# A nanobody interface with a putative PIN-family toxin

The target was a putative PIN-family toxin component of a toxin-antitoxin system from unclassified Bacteroidota.

Target sequence: MSVFRPRRFVLDTNVLISALLTPQGHSRQAFDKANRNGFLLHSEQTLAELEDVIHRERFDNYVTDAERARFLADVLAKSVFAAPSESVTACSDPDDDAFLELALAGEARFVVTGNLDDFPPSPWRGVSILAPAAFLEADLET

Starting nanobody: QVQLVESGGGLVQAGGSLRLSCAASGSLSIIAIMGWYRQAPGKQRELVAAITSQERTKYADSVKGRFTLSRDNAKNTVYLQMNSLKPEDTAVYYCNVDDRDDYWGQGTQVTVSS

Modelled complex:
Amino acid sequence: MSVFRPRRFVLDTNVLISALLTPQGHSRQAFDKANRNGFLLHSEQTLAELEDVIHRERFDNYVTDAERARFLADVLAKSVFAAPSESVTACSDPDDDAFLELALAGEARFVVTGNLDDFPPSPWRGVSILAPAAFLEADLET
Amino acid sequence: QVQLVESGGGLVQAGGSLRLSCAASGSLSIIAIMGWYRQAPGKQRELVAAITSQERTKYADSVKGRFTLSRDNAKNTVYLQMNSLKPEDTAVYYCNVDDRDDYWGQGTQVTVSS
């Protein structure tokens, strides 16, 4: 039986936003599972995207500024920063390549995304790319 | 390759304190996770505490509030301050670094007598 040890996880921006907006949803449960079993990864680029998206006016009816600030602080407290050096061109939306670049730089074994169709087939270069519901069922010990 | 040197183990009475050190030779990346595991006779090795280069920590429930893990990035060294020690803390303590590969120290014995 293997020893439990903390792992590194990439959760894309939409998963993090969904975790904030829907406290009982699969994205929130995935956020909690990742944080119980290790640390989140961010780069300067993915953190900047999260900070931009979380403050967009379309969310004003769902979350207060105080809730946004608490969530951002919580994410930062649970994160390890990595500095991607390899450029990746694999996603339909080029902006999402940043999450794969981050996974390589941080040696994450998991990327969690609600938009699997945008990403290459899983596994990709040793990275499991999973929707939140599938991540909740995944065995993290391997 | 990374080599790990643990120090600071020994014999201590229950309620006492010890401070473990682990120095890593070589370069560690910014994503390296350093930490301590322990193994008591007849038991599986278990996580005690882990820390990132940005000083984010995780602790086993059995040690929360008693043990504090800190990290000196300039020296690639972690320190485990162990307070309020109990006989059930008796184990070999192993330093670990998770940085591309998984590196383990040789272990240092901690014995807590009642």
């Amino acid at each position: 039986m293997s020893v439990f040890r903390p792992r590194r996880f990439v959760l894309d921006t939409n998963v993090l936003i969904s975790a904030l907006l829907t406290p009982q949803g699969h994205s929130r449960q995935a956020f909690d599972k990742a944080n119980r079993n290790g640390f989140l990864l961010h780069s300067e680029q993915t953190l900047a995207e999260l900070e931009d998206v979380i403050h967009r006016e379309r969310f004003d009816n769902y979350v207060t500024d105080a809730e946004r600030a608490r969530f951002l602080a919580d994410v930062l407290a649970k994160s390890v920063f990595a500095a991607p050096s390899e450029s990746v061109t694999a996603c339909s939306d080029p902006d999402d390549d940043a999450f794969l670049e981050l996974a390589l730089a941080g040696e994450a074994r998991f990327v969690v995304t609600g938009n699997l169709d945008d990403f290459p087939p899983s596994p990709w270069r040793g990275v499991s790319i999973l929707a939140p519901a599938a991540f909740l069922e995944a065995d993290l010990e391997t | 390759q990374v080599q790990l040197v643990e120090s600071g183990g020994g014999l201590v009475q229950a309620g006492g304190s010890l401070r473990l050190s682990c120095a890593a030779s070589g370069s560690l990346s910014i994503i390296a996770i350093m930490g301590w595991y322990r193994q008591a006779p007849g038991k599986q090795r278990e996580l005690v505490a882990a820390i990132t280069s940005q000083e984010r920590t995780k602790y086993a429930d059995s040690v929360k509030g008693r043990f504090t893990l800190s990290r000196d990035n300039a020296k690639n060294t972690v320190y485990l301050q162990m307070n309020s020690l109990k006989p059930e803390d008796t184990a070999v303590y192993y330093c670990n670094v998770d940085d591309r590969d998984d590196y383990w120290g040789q272990g240092t014995q901690v014995t807590v007598s009642s």

Residues are numbered sequentially along each chain, without an antibody numbering scheme. The site comprised the target's N-terminal segment, strands bearing Arg8, Phe39 and Val80, and the surface around Ala77 and Glu107. All structures and binding outcomes described here were computed, and none was measured. Each variant carried substitutions in the nanobody and was compared with the baseline, the best design up to that point.

## CDR1 and CDR2 against the target's strands

The first variant combined Ile30→Ser, Ile31→Val and Arg56→Lys. Ile30 had grazed the target's Val80–Ala82 strand, Ile31 had lain between that strand and target Arg8, and Arg56 had hydrogen-bonded to the backbone of target Leu76 and Ala77. Predicted affinity stood far above that of the starting design, and this variant became the baseline. Ser30 made no steady contact, Val31 kept the backbone hydrogen bond to target Arg8, and Lys56 bonded to the backbone of target Leu76 and Ser79. Binder Gln54 also reached the target's Phe81 backbone, and binder Asp98 paired with target Arg7. Smaller side chains may have let the loops settle better.

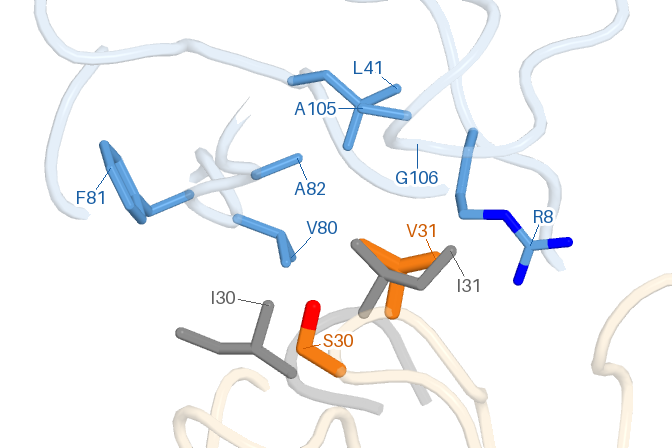
Ile31→Val and Ile30→Ser near target Arg8, Val80 and Gly106, with old side chains gray, new ones orange and target residues blue. Only one of the repeated predictions is pictured each time, with dashes for its possible hydrogen bonds; only those that persist from model to model count as bonds in the text.

Ser29→Leu and Ala32→Leu altered CDR1 residues that had only brushed target Glu107 and Arg8, respectively. In the model, the pair seemed to hurt binding severely. Leu29 rested against Glu107 and Leu32 found no steady partner, while binder Val31 lost its hold on Arg8, suggesting that the added bulk displaced the loop.

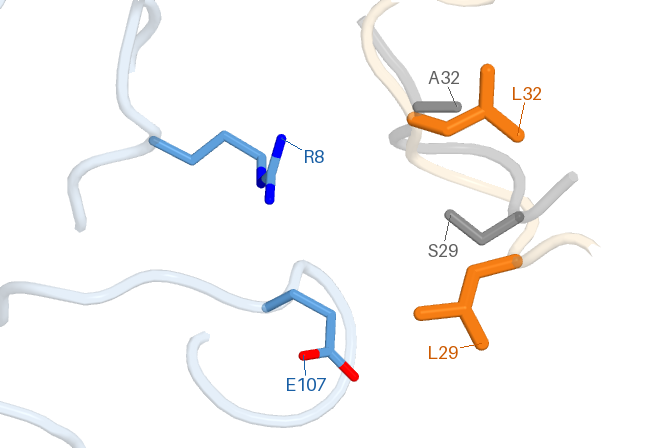
Ser29→Leu and Ala32→Leu beside target Arg8 and Glu107.

Ser29→Thr, Val31→Leu and Thr52→Leu came next. Ser29 had skirted target Glu107, Val31 had contacted target Arg8 and Gly106, and Thr52 had lain against target Phe39 and Val80. The predicted verdict for binding was a large impairment. No reliable pose emerged, so crowding by the larger side chains remained a conjecture.

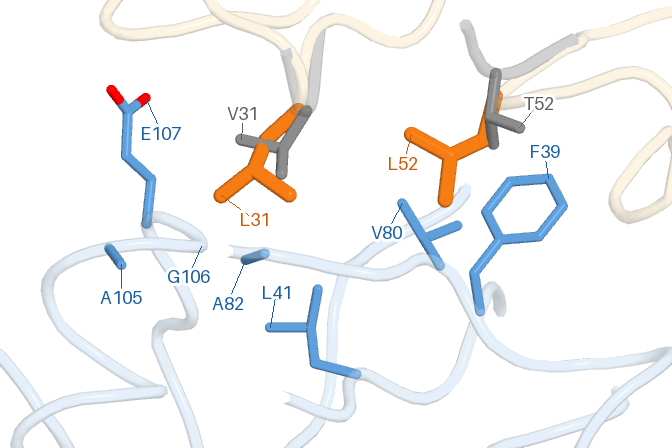
Val31→Leu and Thr52→Leu, superimposed on the baseline pose, near target Phe39, Val80 and Gly106.

Lys56→Arg and Lys58→Arg changed CDR2 lysines that flanked target Phe39 and bonded to the target backbone, at Leu76 and Ser79 for the former and Asn35 and Gly38 for the latter. The predicted effect was much weaker binding. The arginines bonded instead to the backbone of target Ala77 and Arg36, and binder Ile33 and Ala50 left target Pro6. Charge was conserved, so the compact ammonium group of lysine probably suited these carbonyls better than a broad guanidinium.

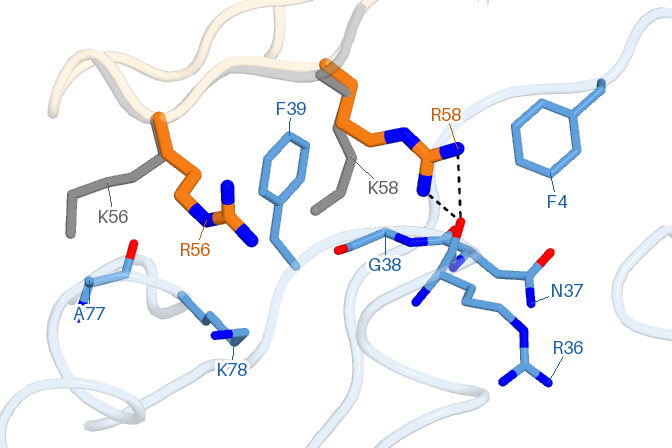
Lys58→Arg and Lys56→Arg around target Arg36, Gly38, Phe39 and Ala77.

## The basic N-terminal segment and neighbouring contacts

Ala50→Gly removed a CDR2 methyl group from target Pro6, while Asp98→Val replaced a CDR3 carboxylate paired with target Arg7 and Arg8. The computed reading was a large loss in affinity. The complex could not be placed with confidence, although leaving a basic patch without its acidic partner was a plausible cause.

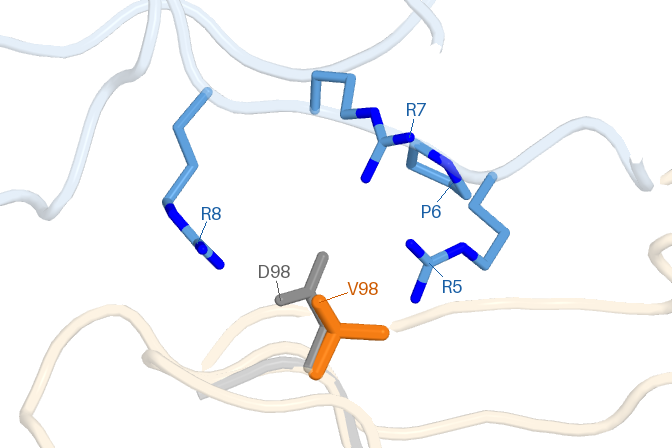
Asp98→Val, superimposed on the baseline pose, beside target Arg5, Arg7 and Arg8.

Val31→Leu was then paired with Gln54→Asn. Val31 had adjoined target Arg8 and Gly106, and Gln54 had covered target Val80 while bonding to the Phe81 backbone. Predicted affinity fell far below that of the baseline. Again no dependable pose was found, casting suspicion on the recurring Leu31.

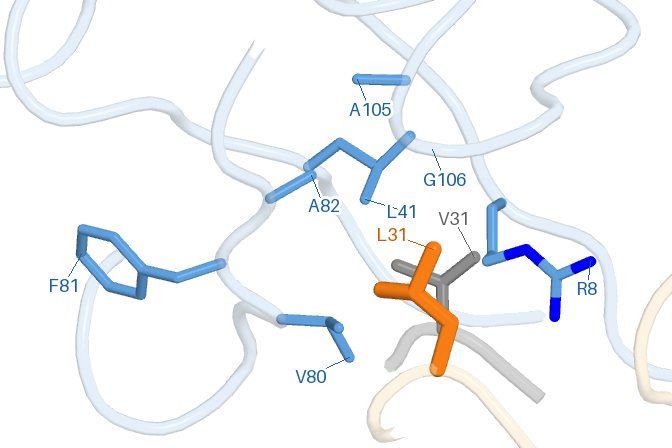
Val31→Leu among target Arg8, Val80, Ala82 and Gly106.

Ser29→Asp and Asp102→Pro changed a residue at the fringe of target Glu107 and a CDR3 residue salt-bridged to target Arg5. Together they appeared to harm predicted binding. Asp29 brought a like charge close to Glu107, and Pro102 touched Arg5 without pairing with it, although binder Asp98 took up that salt bridge. Repulsion or the rigidity of proline could have been responsible.

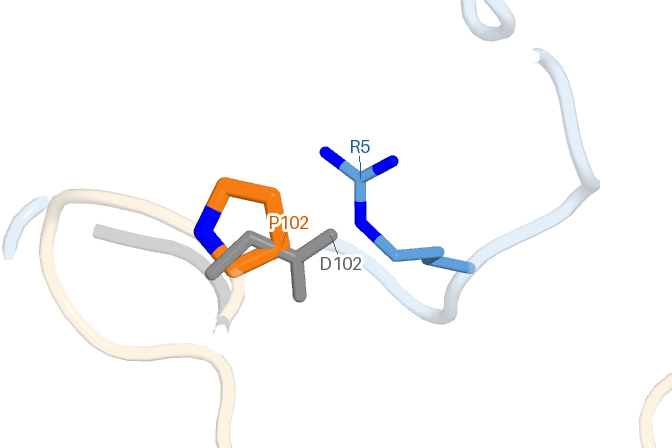
Asp102→Pro beside target Arg5.

## The CDR2 edge and the Glu107 loop

Thr57→Asn and Arg100→Lys were introduced together. Thr57 had scarcely met target Phe39, whereas Arg100 in CDR3 had formed a salt bridge and a backbone hydrogen bond with target Glu107. The computed verdict was an improvement, and both substitutions were carried forward. Asn57 stayed peripheral, and Lys100 merely leaned on Glu107. Binder Asp99 no longer lay close to that glutamate, so relief of repulsion may have outweighed the lost bonds.

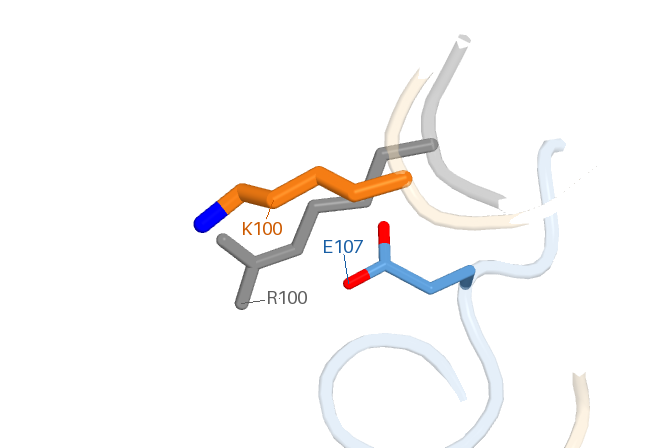
Arg100→Lys beside target Glu107.

Another variant combined Gln54→Thr, Lys56→Arg and Asp102→Asn. The old residues had engaged the target's Phe81 backbone, its Leu76 and Ser79 backbone, and its Arg5 side chain, respectively. Binding was predicted to become weaker. Thr54 largely withdrew, Arg56 exchanged the Ser79 bond for one to Ala77, and Asn102 hydrogen-bonded to Arg5. The looser hold of CDR2 on the strand offered one explanation.

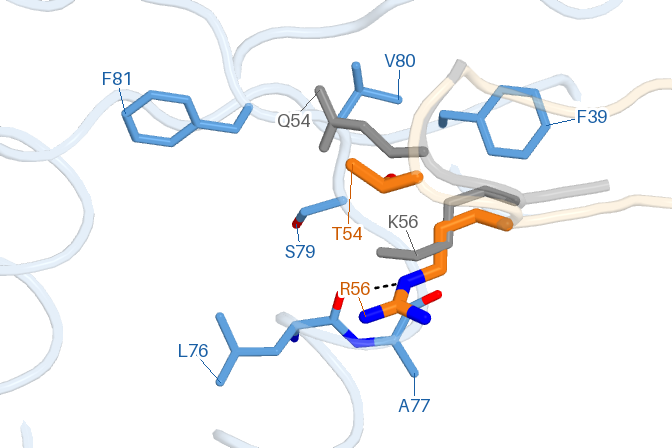
Lys56→Arg and Gln54→Thr along target Leu76, Ala77, Ser79 and Phe81.

Val31→Leu, Lys56→Arg and Lys58→Asn altered the contact with target Arg8 and both sets of backbone bonds flanking target Phe39. The prediction pointed to a steep loss in affinity. As with every Leu31 variant, the pose was unresolved, consistent with a poor fit for leucine, though the lysine replacements may also have contributed.

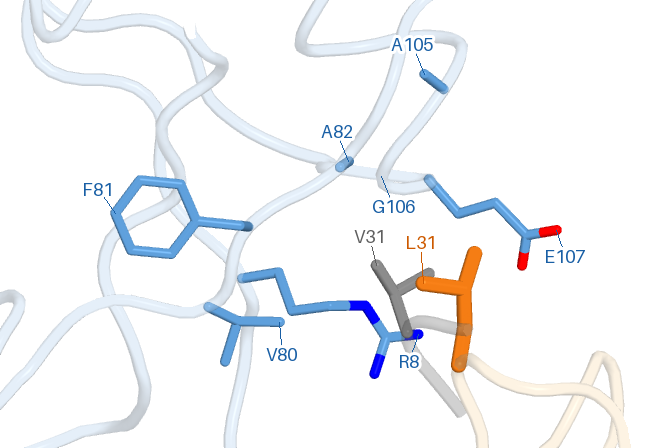
Val31→Leu near target Arg8, Val80 and Gly106.

Gln54→Tyr and Lys58→Trp put aromatic rings in place of residues bonded to the target backbone at Phe81 and at Asn35 and Gly38, respectively. Modelled affinity stood far below the baseline. Tyr54 retained only target Val80, and Trp58 spread onto target Phe4 and Pro6 while bonding to the Arg36 backbone. New hydrogen bonds formed elsewhere, but binder Arg45, Leu47 and Thr52 lost packing contacts, suggesting that the rings disturbed the fit.

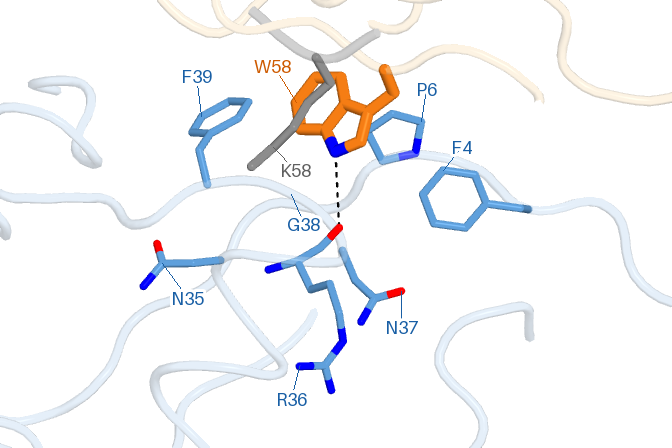
Lys58→Trp among target Phe4, Pro6, Arg36 and Gly38.

Asn57→Leu and Lys100→Asn replaced residues that had grazed target Phe39 and rested on target Glu107, respectively. The combination seemed to hurt binding in the model. Leu57 remained marginal, and Asn100 made a backbone hydrogen bond to Glu107. Binder Asp99 approached that glutamate again and binder Asp98 lost target Arg7, so poorer electrostatics was a possible cause.

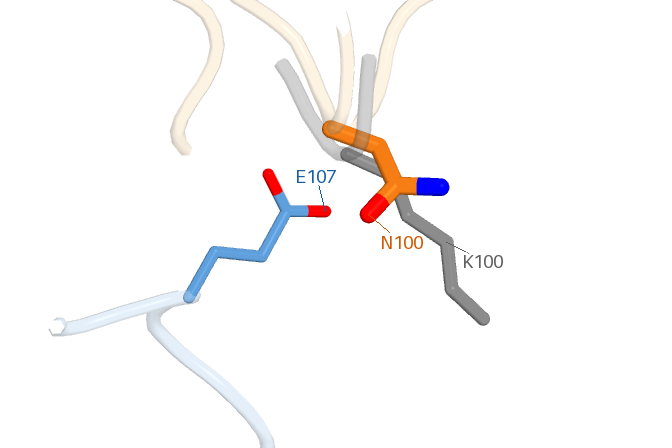
Lys100→Asn beside target Glu107.

Gln54→Asp and Asp99→Ser changed the partner of target Val80 and Phe81 and an acid lightly touching target Arg8. The predicted verdict was essentially no change, and the baseline was retained. Asp54 lost the Phe81 bond and Ser99 made only glancing contacts, while binder Ser29 gained a hydrogen bond to target Glu107. Either the Gln54 bond was dispensable or gains near Glu107 offset its loss.

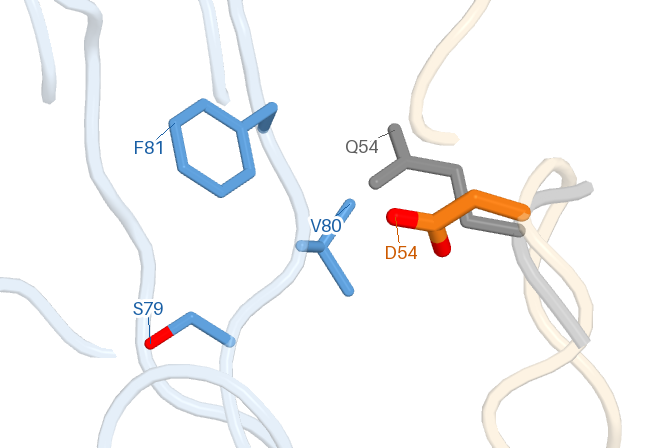
Gln54→Asp beside target Ser79, Val80 and Phe81.

## The surfaces around Phe39 and Arg8

Thr52→Leu and Lys58→Asp altered residues lying against target Phe39, the lysine also bonding to the backbone of target Asn35 and Gly38. The expected effect was far weaker binding. The nanobody adopted a different pose, with Leu52 on target Phe59 and Tyr62, and Asp58 bonded to that tyrosine. A carboxylate cannot donate hydrogen bonds to carbonyls, which may have helped to dislodge the original arrangement.

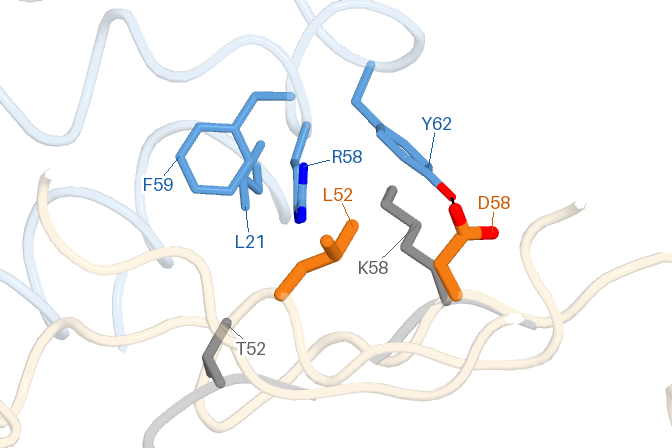
Lys58→Asp and Thr52→Leu near target Phe59 and Tyr62, with the baseline binder superimposed on the variant.

Ile33→Met and Lys56→Gly followed. Ile33 in CDR1 had bridged target Arg8 and Phe39, and Lys56 had covered target Phe39, Ala77 and Val80 while bonding to the nearby backbone. The model indicated a large loss in affinity. It offered no trustworthy pose, but glycine could supply none of the lysine's side-chain contacts, and flexible methionine may have fitted less snugly.

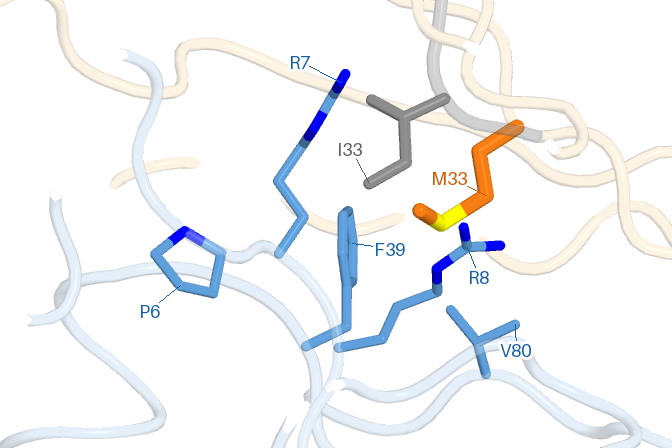
Ile33→Met near target Pro6, Arg8 and Phe39.

Lys56→Met and Asp98→Ala removed the charges directed at the target's Leu76 and Ser79 backbone and at its Arg7 and Arg8. Predicted affinity lay far below the baseline. Met56 still packed against target Phe39 and Val80 but made no hydrogen bonds, and Ala98 kept only its backbone bond to Arg8. Nonpolar contact apparently could not replace the polar interactions.

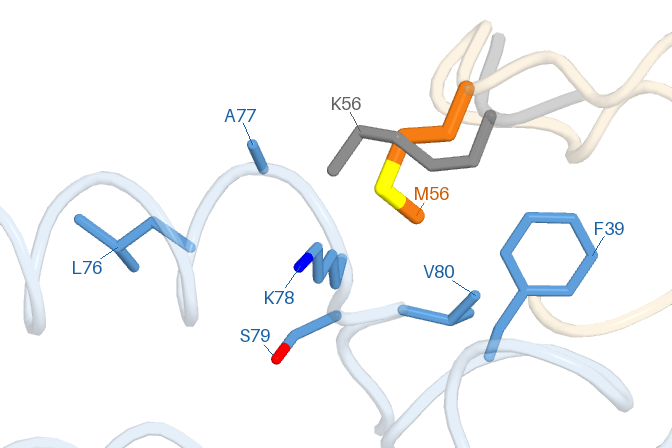
Lys56→Met among target Phe39, Lys78, Ser79 and Val80.

Val31→Met, Ala50→Phe and Asp98→Gln enlarged residues that had contacted target Arg8 and Gly106, target Pro6, and target Arg7 and Arg8, respectively. The set seemed very damaging to computed binding. Met31 kept the backbone bond and Phe50 stayed on Pro6, but Gln98 only touched target Arg5, and binder Leu47 lost Pro6. Missing salt bridges and crowding probably both played a part.

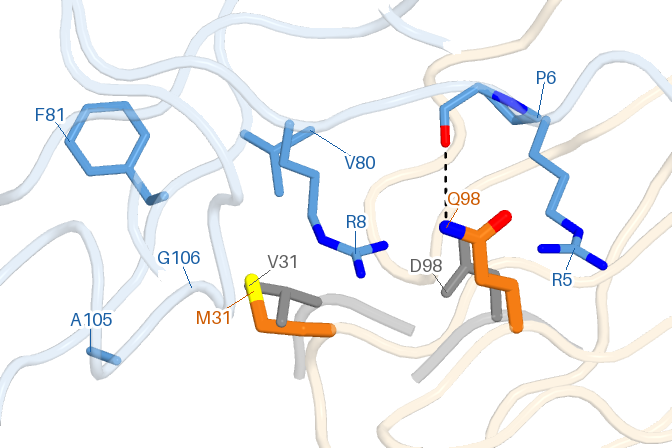
Val31→Met and Asp98→Gln near target Arg5, Arg8, Val80 and Gly106.

Ala32→Ser and Asp102→Asn changed a residue without steady target contact and the salt-bridge partner of target Arg5. The predicted verdict was an improvement, and this variant became the baseline. Ser32 brushed target Arg8, Asn102 packed against and hydrogen-bonded to Arg5, and binder Asp98 gained a salt bridge to Arg5, plausibly compensating for the removed charge. Asn102 had also appeared in a poorer variant, so the gain could not be assigned to it alone.

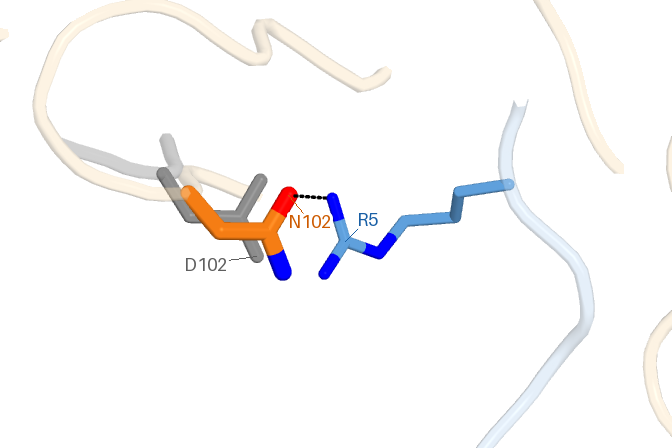
Asp102→Asn beside target Arg5.

## The complex as a whole

The best design carried Ser30, Val31, Ser32, Lys56, Asn57, Lys100 and Asn102. It had a confidently modelled interface and was predicted to bind far better than the starting nanobody.

Final sequence: QVQLVESGGGLVQAGGSLRLSCAASGSLSSVSIMGWYRQAPGKQRELVAAITSQEKNKYADSVKGRFTLSRDNAKNTVYLQMNSLKPEDTAVYYCNVDDKDNYWGQGTQVTVSS

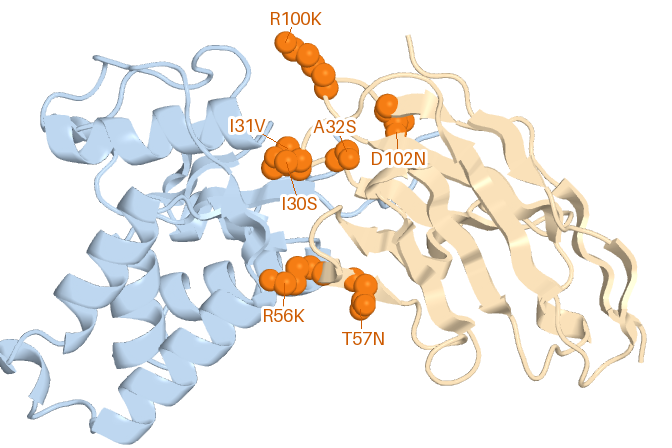
The final complex, with the target pale blue, the binder pale orange and side chains differing from the start as orange spheres.

Because substitutions always came in groups, the preferences at individual positions remained inferences. The predictions favored lysines at binder positions 56 and 58, flanking target Phe39 and donating hydrogen bonds to the target backbone, and an aspartate at 98 facing the target's N-terminal arginines. Compact binder residues completed the core: Val31 against target Arg8 and Gly106, Ile33 and Thr52 on target Phe39, and Ala50 on target Pro6. Framework Tyr37, Arg45, Leu47 and Trp104 supported the target's N-terminal segment.

At the margins, the models favored small residues at binder positions 29, 30 and 32, lysine at 100 beside target Glu107, and a polar partner for target Arg5 at 102. Gln54 suited the target's Phe81 backbone, although aspartate was tolerated in one combination. The predictions argued against leucine at 31, bulk at 50 or 52, additional negative charge near Glu107, neutralizing Asp98, and replacing either CDR2 lysine, even with arginine.